# Tuning an antibody Fv against an SCP2 domain

The target was an SCP2 domain-containing protein from Thermotogota.

Target sequence: MTAEKIARIIKEHFDEISVGDFSGTFQIIVHGETSEAFSFIFSEGKMEFAKGKIDNPDCTIETDEATFQALLEGTKRPMAAFMTGKLKVTGNLDLALKFGQMLG

Starting Fv, numbered sequentially along each chain: VH: QVQLVQSGAEVKKPGSSVKVSCKASGGAFVVYRISWVRQAPGQGLEWMGGIVLIFDSANYAQKFQGRVTITADESTSTAYMELSSLRSEDTAVYYCARHYLLRLELEFWGQGTLVTVSS VL: DIVMTQSPDSLAVSLGERATINCKSSQSLDEDLFGIKRLAWYQQKPGQPPKLLIYWASTLASGVPDRFSGSGSGTDFTLTISSLQAEDVAVYYCQQAYFLPLTFGQGTKVEIK

The two are predicted to dock like this:
Amino acid sequence: MTAEKIARIIKEHFDEISVGDFSGTFQIIVHGETSEAFSFIFSEGKMEFAKGKIDNPDCTIETDEATFQALLEGTKRPMAAFMTGKLKVTGNLDLALKFGQMLG
Amino acid sequence: QVQLVQSGAEVKKPGSSVKVSCKASGGAFVVYRISWVRQAPGQGLEWMGGIVLIFDSANYAQKFQGRVTITADESTSTAYMELSSLRSEDTAVYYCARHYLLRLELEFWGQGTLVTVSS
Amino acid sequence: DIVMTQSPDSLAVSLGERATINCKSSQSLDEDLFGIKRLAWYQQKPGQPPKLLIYWASTLASGVPDRFSGSGSGTDFTLTISSLQAEDVAVYYCQQAYFLPLTFGQGTKVEIK
Repeated sequence: MTAEKIARIIKEHFDEISVGDFSGTFQIIVHGETSEAFSFIFSEGKMEFAKGKIDNPDCTIETDEATFQALLEGTKRPMAAFMTGKLKVTGNLDLALKFGQMLG
Repeated sequence: QVQLVQSGAEVKKPGSSVKVSCKASGGAFVVYRISWVRQAPGQGLEWMGGIVLIFDSANYAQKFQGRVTITADESTSTAYMELSSLRSEDTAVYYCARHYLLRLELEFWGQGTLVTVSS
Repeated sequence: DIVMTQSPDSLAVSLGERATINCKSSQSLDEDLFGIKRLAWYQQKPGQPPKLLIYWASTLASGVPDRFSGSGSGTDFTLTISSLQAEDVAVYYCQQAYFLPLTFGQGTKVEIK
């Protein structure tokens, strides 16, 4: 239902915009009835998407299905999700902030 | 380029309903939120509600809760706004507008649809 | 709901002079996690839909002339037109982009005088 929709939204967004010289490896983990992992690899002005985990990603973003949907709908602010542990970021925080800014 | 094309003007009687369409082209429809904003003659802008298309998940301003229904059809890249139990004060230009992902600013606007409610 | 209040309701400015429009919100629009201020400005000319001028309080939208600038944080924001041109005659709206429901200021009409 939702984890694959979340991954598709992010993928289609990055397919549509220019990412310039942004580069790095990004692990997204979405928790629902099961936990799903997706990878986003940025290099040379392009983004590669795959299901599954990658070894030693530069940044890991971890959330649940309901939290991400609320962020997209505008009914929950990112800081509130972060402070309550609903949005967890590990690894390169500067990369995570740039990623979040490119999403909006 | 992104374009939002709305259905044509309508004249309606009090108590009836109106359904306005908003067809999007030139961009990825599924990553966007569509909002509906109205403007009564000589008045300011009033947000009615919006939908995140891929989730088919709509939110409404409290003033319109129960009278407005916002839907979308991904296969045709079209959003719809239906306002029921029309009153004369619902006479307005109705705009659809597109957001980008997490941004709540209204980046691209349709041309507007005049709905006139009169006896 | 976040209440947005603009001032003035209207102003007349000579060609080439500065126009300043203020917008106040009933609560902070600062998105501290990203360092973003969730305030937008729109221009609306007669018979046209609104056009996004500025987002994130100070970032110009694509194609907007650099005579437009935005500033402010927290609850107080300003739109400035550094050298008013004839094509800038319009109504200007601020909008909070922080939280649903989206809300707009009442508008400020700018005229040449």

Every structure and every effect on binding described here came from computation, not experiment.

## 1. Heavy G27→R + heavy Y100→S + light R38→I

These mutations gave a binder likely on par with the running best, the starting Fv, and were not kept. Heavy R27 only grazed target E12. In CDR-H3, S100 gave up the tyrosine's contact with target H13 and hydrogen bond to E16. Light I38 removed a positive charge near target R77, but also a backbone bond to target G104. New bonds, including heavy Y32 to target H13, may have offset the losses.

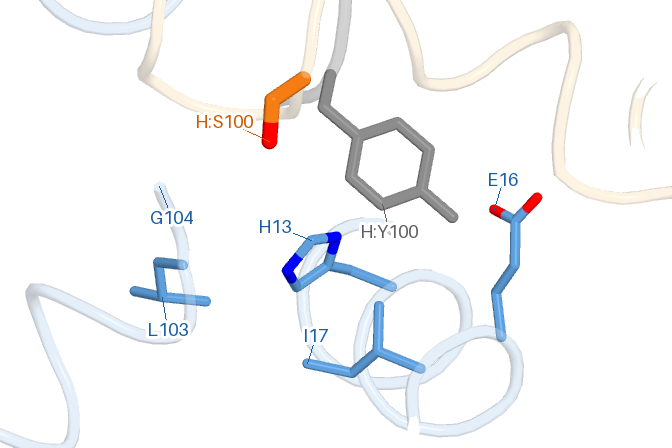
Heavy Y100→S with target H13, E16, L103 and G104, showing the old side chain in gray, the new in orange and target residues in blue. Each close-up shows one of several predicted models, with close polar atoms joined by dashes; the text follows the consensus of the predictions, so the two can differ.

## 2. Heavy V30→K + heavy N59→Y

With this pair in the sequence, predicted affinity was lower, and it was dropped. Heavy V30 in CDR-H1 had rested against target E12, which lysine scarcely reached despite its opposite charge. Heavy Y59 stayed peripheral. Heavy F55 also lost target K5 and I9, and heavy E74 lost its salt bridge to target R8, so the old contacts had no evident replacement.

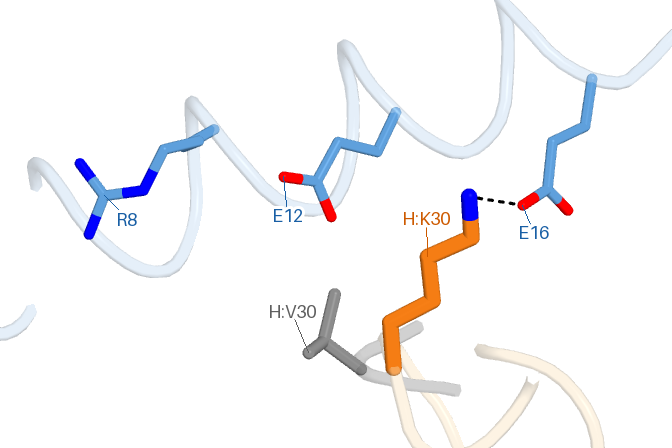
Heavy V30→K with target R8, E12 and E16.

## 3. Heavy R33→A + heavy L102→G + heavy R103→G

Against the running best, this variant was modelled as far weaker, and was discarded. Heavy R33 had hydrogen-bonded to the backbone of target E73. Heavy L102 had nestled against target L71, L72, L103 and G104, and heavy R103 against G104. The variant could not be placed reliably on the target. Stripping these side chains probably removed an anchor, and the glycines may have loosened CDR-H3, but the effects could not be separated.

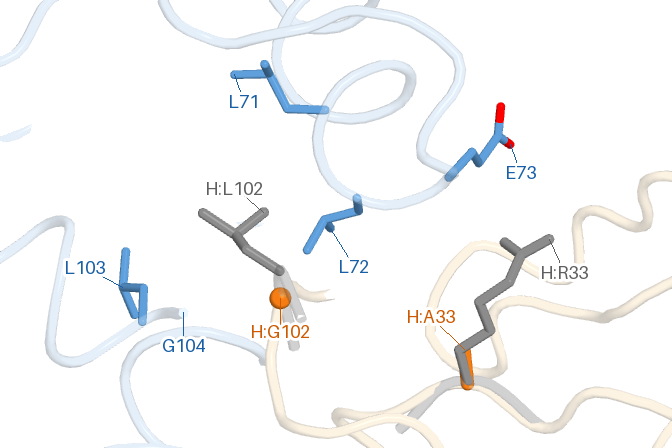
Heavy L102→G + heavy R33→A, laid onto the earlier design's pose, with target L71, L72, E73, L103 and G104.

## 4. Heavy V31→H + light Y98→D

The predicted change in binding for this pair was negligible, and the running best stood. Heavy H31 kept valine's contacts with target I9 and E12 and added a hydrogen bond to E12. Light D98 in CDR-L3 exchanged a backbone bond to target R77 for a salt bridge. These polar gains may have been balanced by heavy F55 losing target K5 and I9.

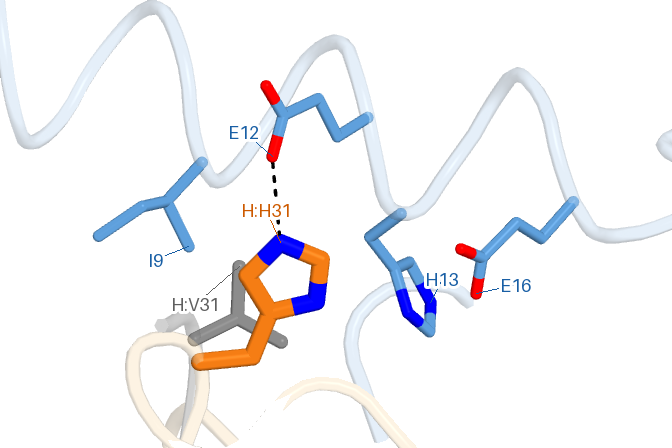
Heavy V31→H with target I9, E12, H13 and E16.

## 5. Heavy I54→D + heavy L101→Y + light F34→H

With these mutations made, recognition of the target was expected to deteriorate, so none was retained. Heavy I54 in CDR-H2 had covered target K5, R8 and I9; aspartate made a backbone bond to K5 but sat near the like-charged E12. Heavy Y101 abandoned target I9 and L72 while keeping H13 and reaching E16. Light H34 held only target Q101. Lost hydrophobic burial was a plausible common cause.

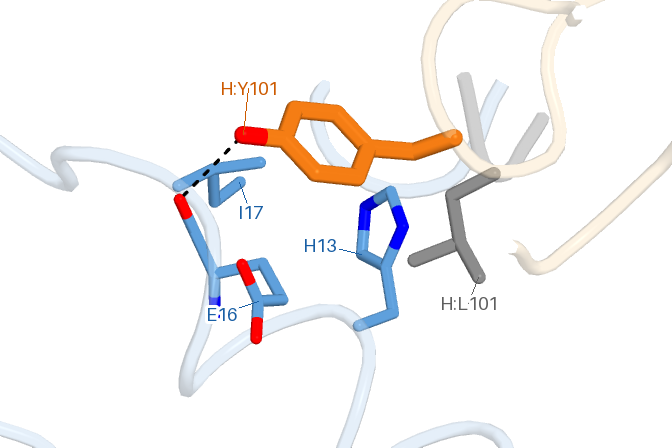
Heavy L101→Y with target H13, E16 and I17, the old binder laid onto the new pose.

## 6. Heavy S57→F

This mutation made a likely poorer binder than the running best and was set aside. The CDR-H2 serine had hydrogen-bonded to target E73, whereas phenylalanine merely lay against it. A greasy ring was probably a poor neighbour for a carboxylate, which prefers water or a hydrogen-bond donor.

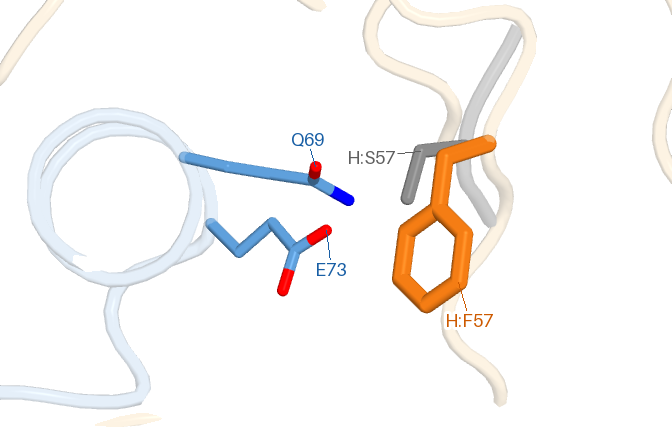
Heavy S57→F with target Q69 and E73.

## 7. Heavy I54→L + heavy S57→Q + heavy Y100→S

Once these were in place, computed affinity was essentially unchanged, and they were not adopted. Heavy L54 kept only target I9. Heavy Q57 remained polar but just brushed target Q69 and E73, and heavy S100 again let go of target H13 and E16. As in step 1, heavy Y32 picked up target H13, perhaps compensating. The contacts did not fully explain why so much loss was tolerated.

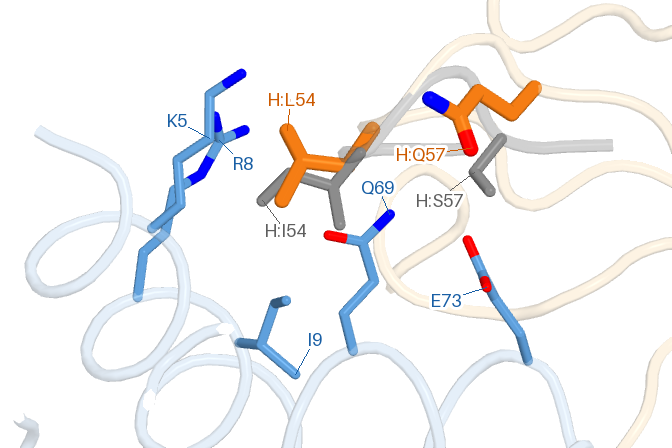
Heavy I54→L + heavy S57→Q with target K5, R8, I9, Q69 and E73.

## 8. Heavy V30→D

Compared with the running best, this mutation was predicted to be equivalent, and valine stayed. Aspartate formed a salt bridge with target R8 but also approached the negative E12. Meanwhile, heavy E74 lost its own bridge to R8, so the arginine seemed simply to have changed partners.

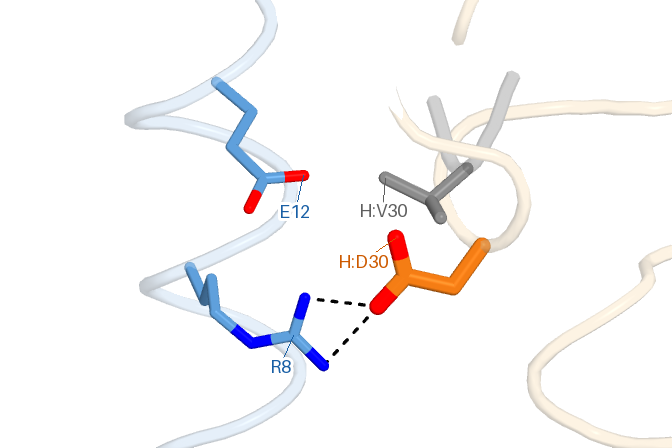
Heavy V30→D with target R8 and E12.

## 9. Heavy Y32→I + heavy S57→G + light E31→R

The computed effect of this set was a decrease in binding, and it was rejected. Heavy I32 touched target I9 but forfeited tyrosine's hydrogen bond to E16, while heavy G57 lost the bond to target E73. In CDR-L1, reversing the charge of light E31 broke its salt bridge with target R77. Each mutation removed a polar pairing, and any could have contributed.

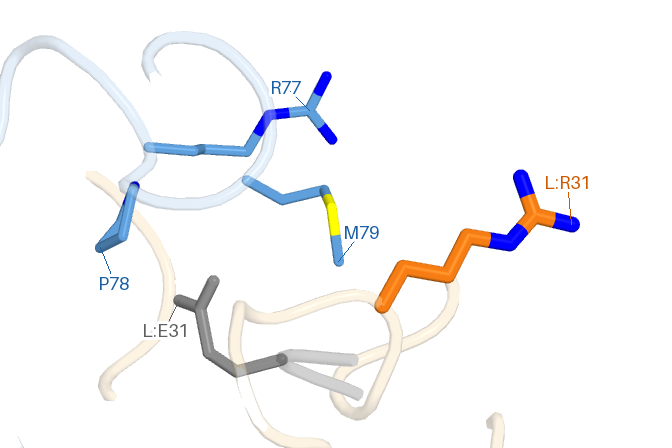
Light E31→R with target R77, P78 and M79.

## 10. Light F34→L

With this mutation, recognition was expected to improve, and the variant became the running best. Light F34 in CDR-L1 had lain against target P78, L97, G100 and Q101. Leucine shed that packing and kept the backbone hydrogen bond to Q101. The contacts did not explain the gain. Perhaps an aliphatic side chain suited the loop better than a ring.

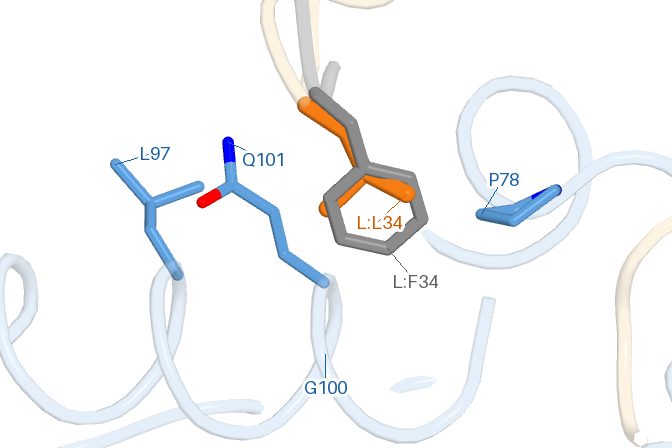
Light F34→L with target P78, L97, G100 and Q101.

## 11. Heavy I54→V

Valine here gave a likely poorer binder than the running best, so isoleucine stayed. The shorter side chain still touched target K5 and I9, but contact with R8 and a backbone bond to K5 disappeared. Since leucine had been tolerated alongside other mutations in step 7, sufficient hydrophobic bulk may have mattered more than exact shape.

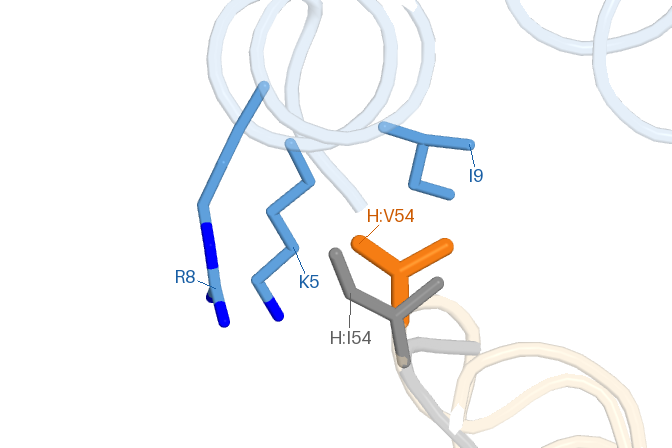
Heavy I54→V with target K5, R8 and I9.

## 12. Light G35→L + light F99→I

With both in the sequence, predicted affinity was higher, and this became the running best. Light G35 had made no lasting contact, whereas leucine reached target L97, and neighbouring light I36 settled against target Q101. Light I99 kept the target loop residues T75 and R77 but released K76. The added hydrophobic contact was an appealing explanation, though neither mutation was tested alone.

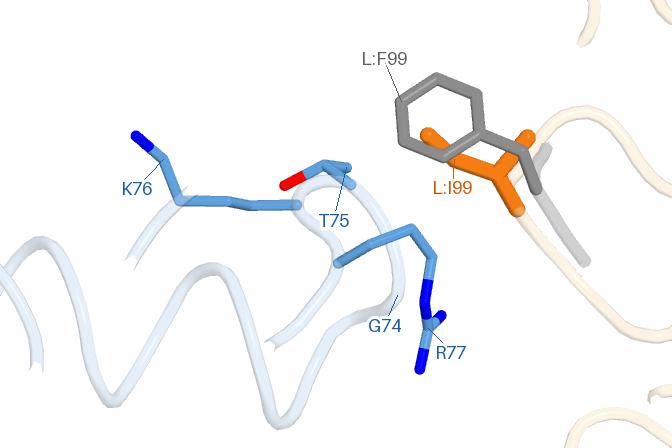
Light F99→I with target G74, T75, K76 and R77.

## 13. Heavy S57→V + light D32→Y + light I99→P

Relative to the running best, this set was modelled as weaker and was not carried forward. Light Y32 gained broad contact with target P78, L97, G100, Q101 and G104, including bonds to the backbone. However, heavy V57 could not hydrogen-bond to target E73, light P99 lost target T75, and heavy R103 and light W56 both left target G104. The tyrosine may have displaced existing contacts as it made its own.

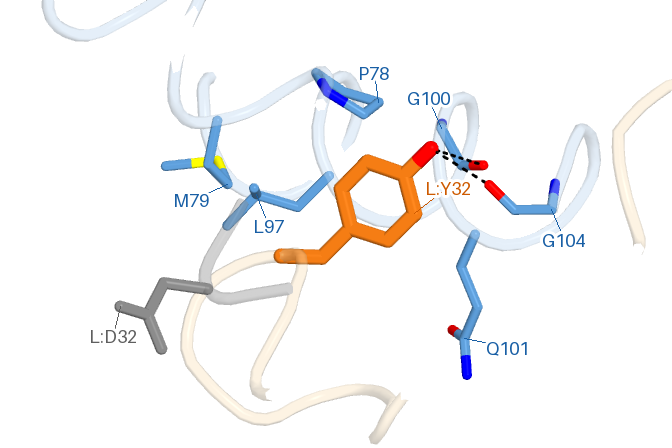
Light D32→Y with target P78, L97, G100, Q101 and G104, the old binder laid onto the new pose.

## 14. Heavy A28→P

No clear change in binding was predicted for this mutation, and alanine stayed. Proline lacks a backbone NH, and it replaced the CDR-H1 backbone bond to target E16 with simple contact. Heavy Y32 also lost its bond to E16, while heavy V31 regained target I9. The exchange appeared roughly even.

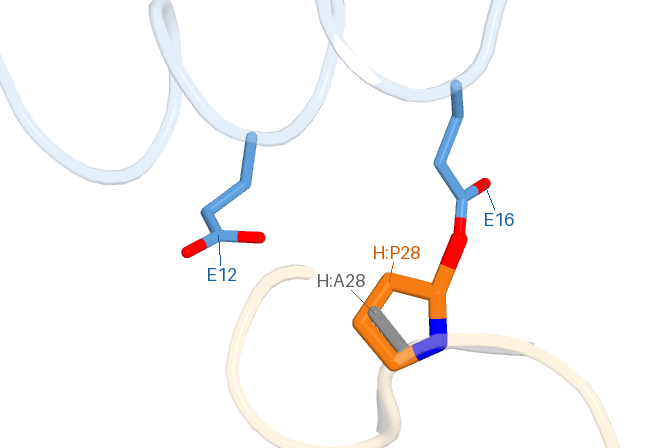
Heavy A28→P with target E12 and E16.

## 15. Heavy S57→T

With threonine here, recognition was expected to continue unaltered, and serine was retained. Threonine preserved the hydroxyl and its bond to target E73. Every variant with phenylalanine, glycine or valine here had fared worse, while those with glutamine or threonine held level. This suggested a preference for polarity, although only phenylalanine and threonine were tested alone.

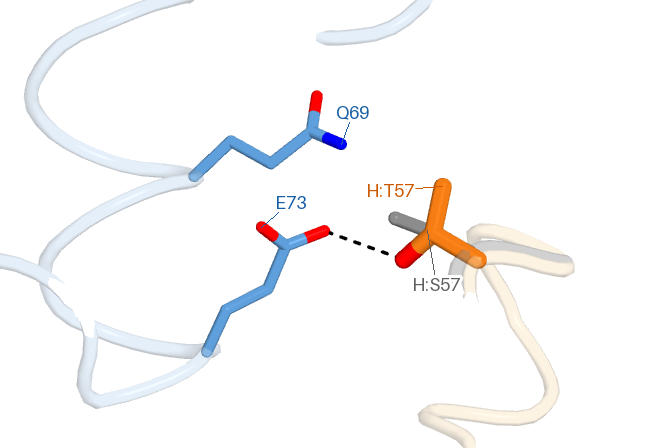
Heavy S57→T with target Q69 and E73.

## 16. Heavy V30→D + heavy E105→R + light L33→F

Together these made a likely better binder than the running best, and all were kept. Heavy D30 formed a salt bridge with target R8. Heavy R105 in CDR-H3 bonded to the backbone of target G104, where glutamate had made no lasting contact. Light F33 kept target P78, M79 and F82 and extended to L87. Heavy R98 also gained a salt bridge to target E16. Heavy V30→D alone had been neutral in an earlier background, hinting that the other mutations mattered, but their shares were unknown.

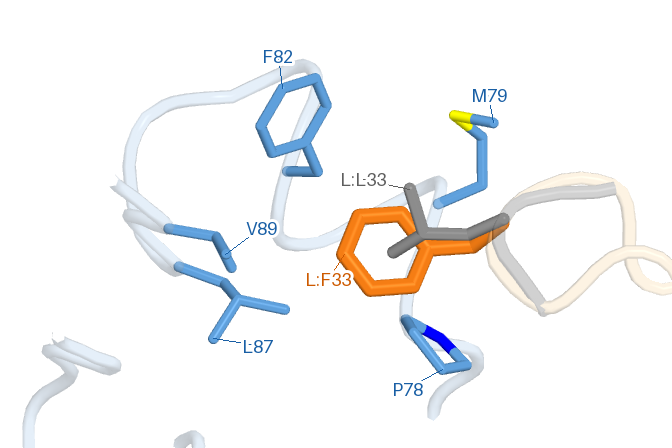
Light L33→F with target P78, M79, F82, L87 and V89.

## What the predictions favored

The best design came from step 16 and was predicted to bind far better than the starting Fv, with a confidently modelled interface. It carried heavy V30→D + E105→R and light L33→F + F34→L + G35→L + F99→I.

Final sequence: VH: QVQLVQSGAEVKKPGSSVKVSCKASGGAFDVYRISWVRQAPGQGLEWMGGIVLIFDSANYAQKFQGRVTITADESTSTAYMELSSLRSEDTAVYYCARHYLLRLRLEFWGQGTLVTVSS VL: DIVMTQSPDSLAVSLGERATINCKSSQSLDEDFLLIKRLAWYQQKPGQPPKLLIYWASTLASGVPDRFSGSGSGTDFTLTISSLQAEDVAVYYCQQAYILPLTFGQGTKVEIK

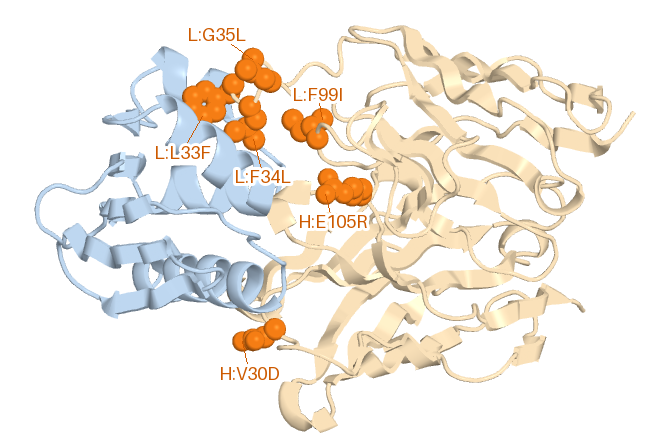
The whole final complex, with the target in pale blue, the binder in pale orange and side chains that differ from the start as orange spheres.

On the heavy chain, the predictions favored hydrophobic bulk at I54, F55, L101 and L102, covering the helical surface around target I9 and L72. Polar partners bordered this patch: heavy D30 for target R8, heavy Y32 and R98 for target E16, heavy R33 and a small hydroxyl at heavy 57 for target E73, and heavy R103 and R105 for the backbone at the target's C-terminal end.

On the light chain, they favored a hydrophobic CDR-L1, with F33 against target P78, M79, F82 and L87, and L34 and L35 near target L97. The acidic light E31 paired with target R77, while light Y98, I99 and L100 held the target loop from G74 to R77.

The predictions argued against a nonpolar residue at heavy 57 and against shortening heavy I54. From combined mutations only, they also cautioned against reversing the charge of light E31, putting an acid at heavy 54 and, most strongly, stripping heavy R33, L102 and R103 together.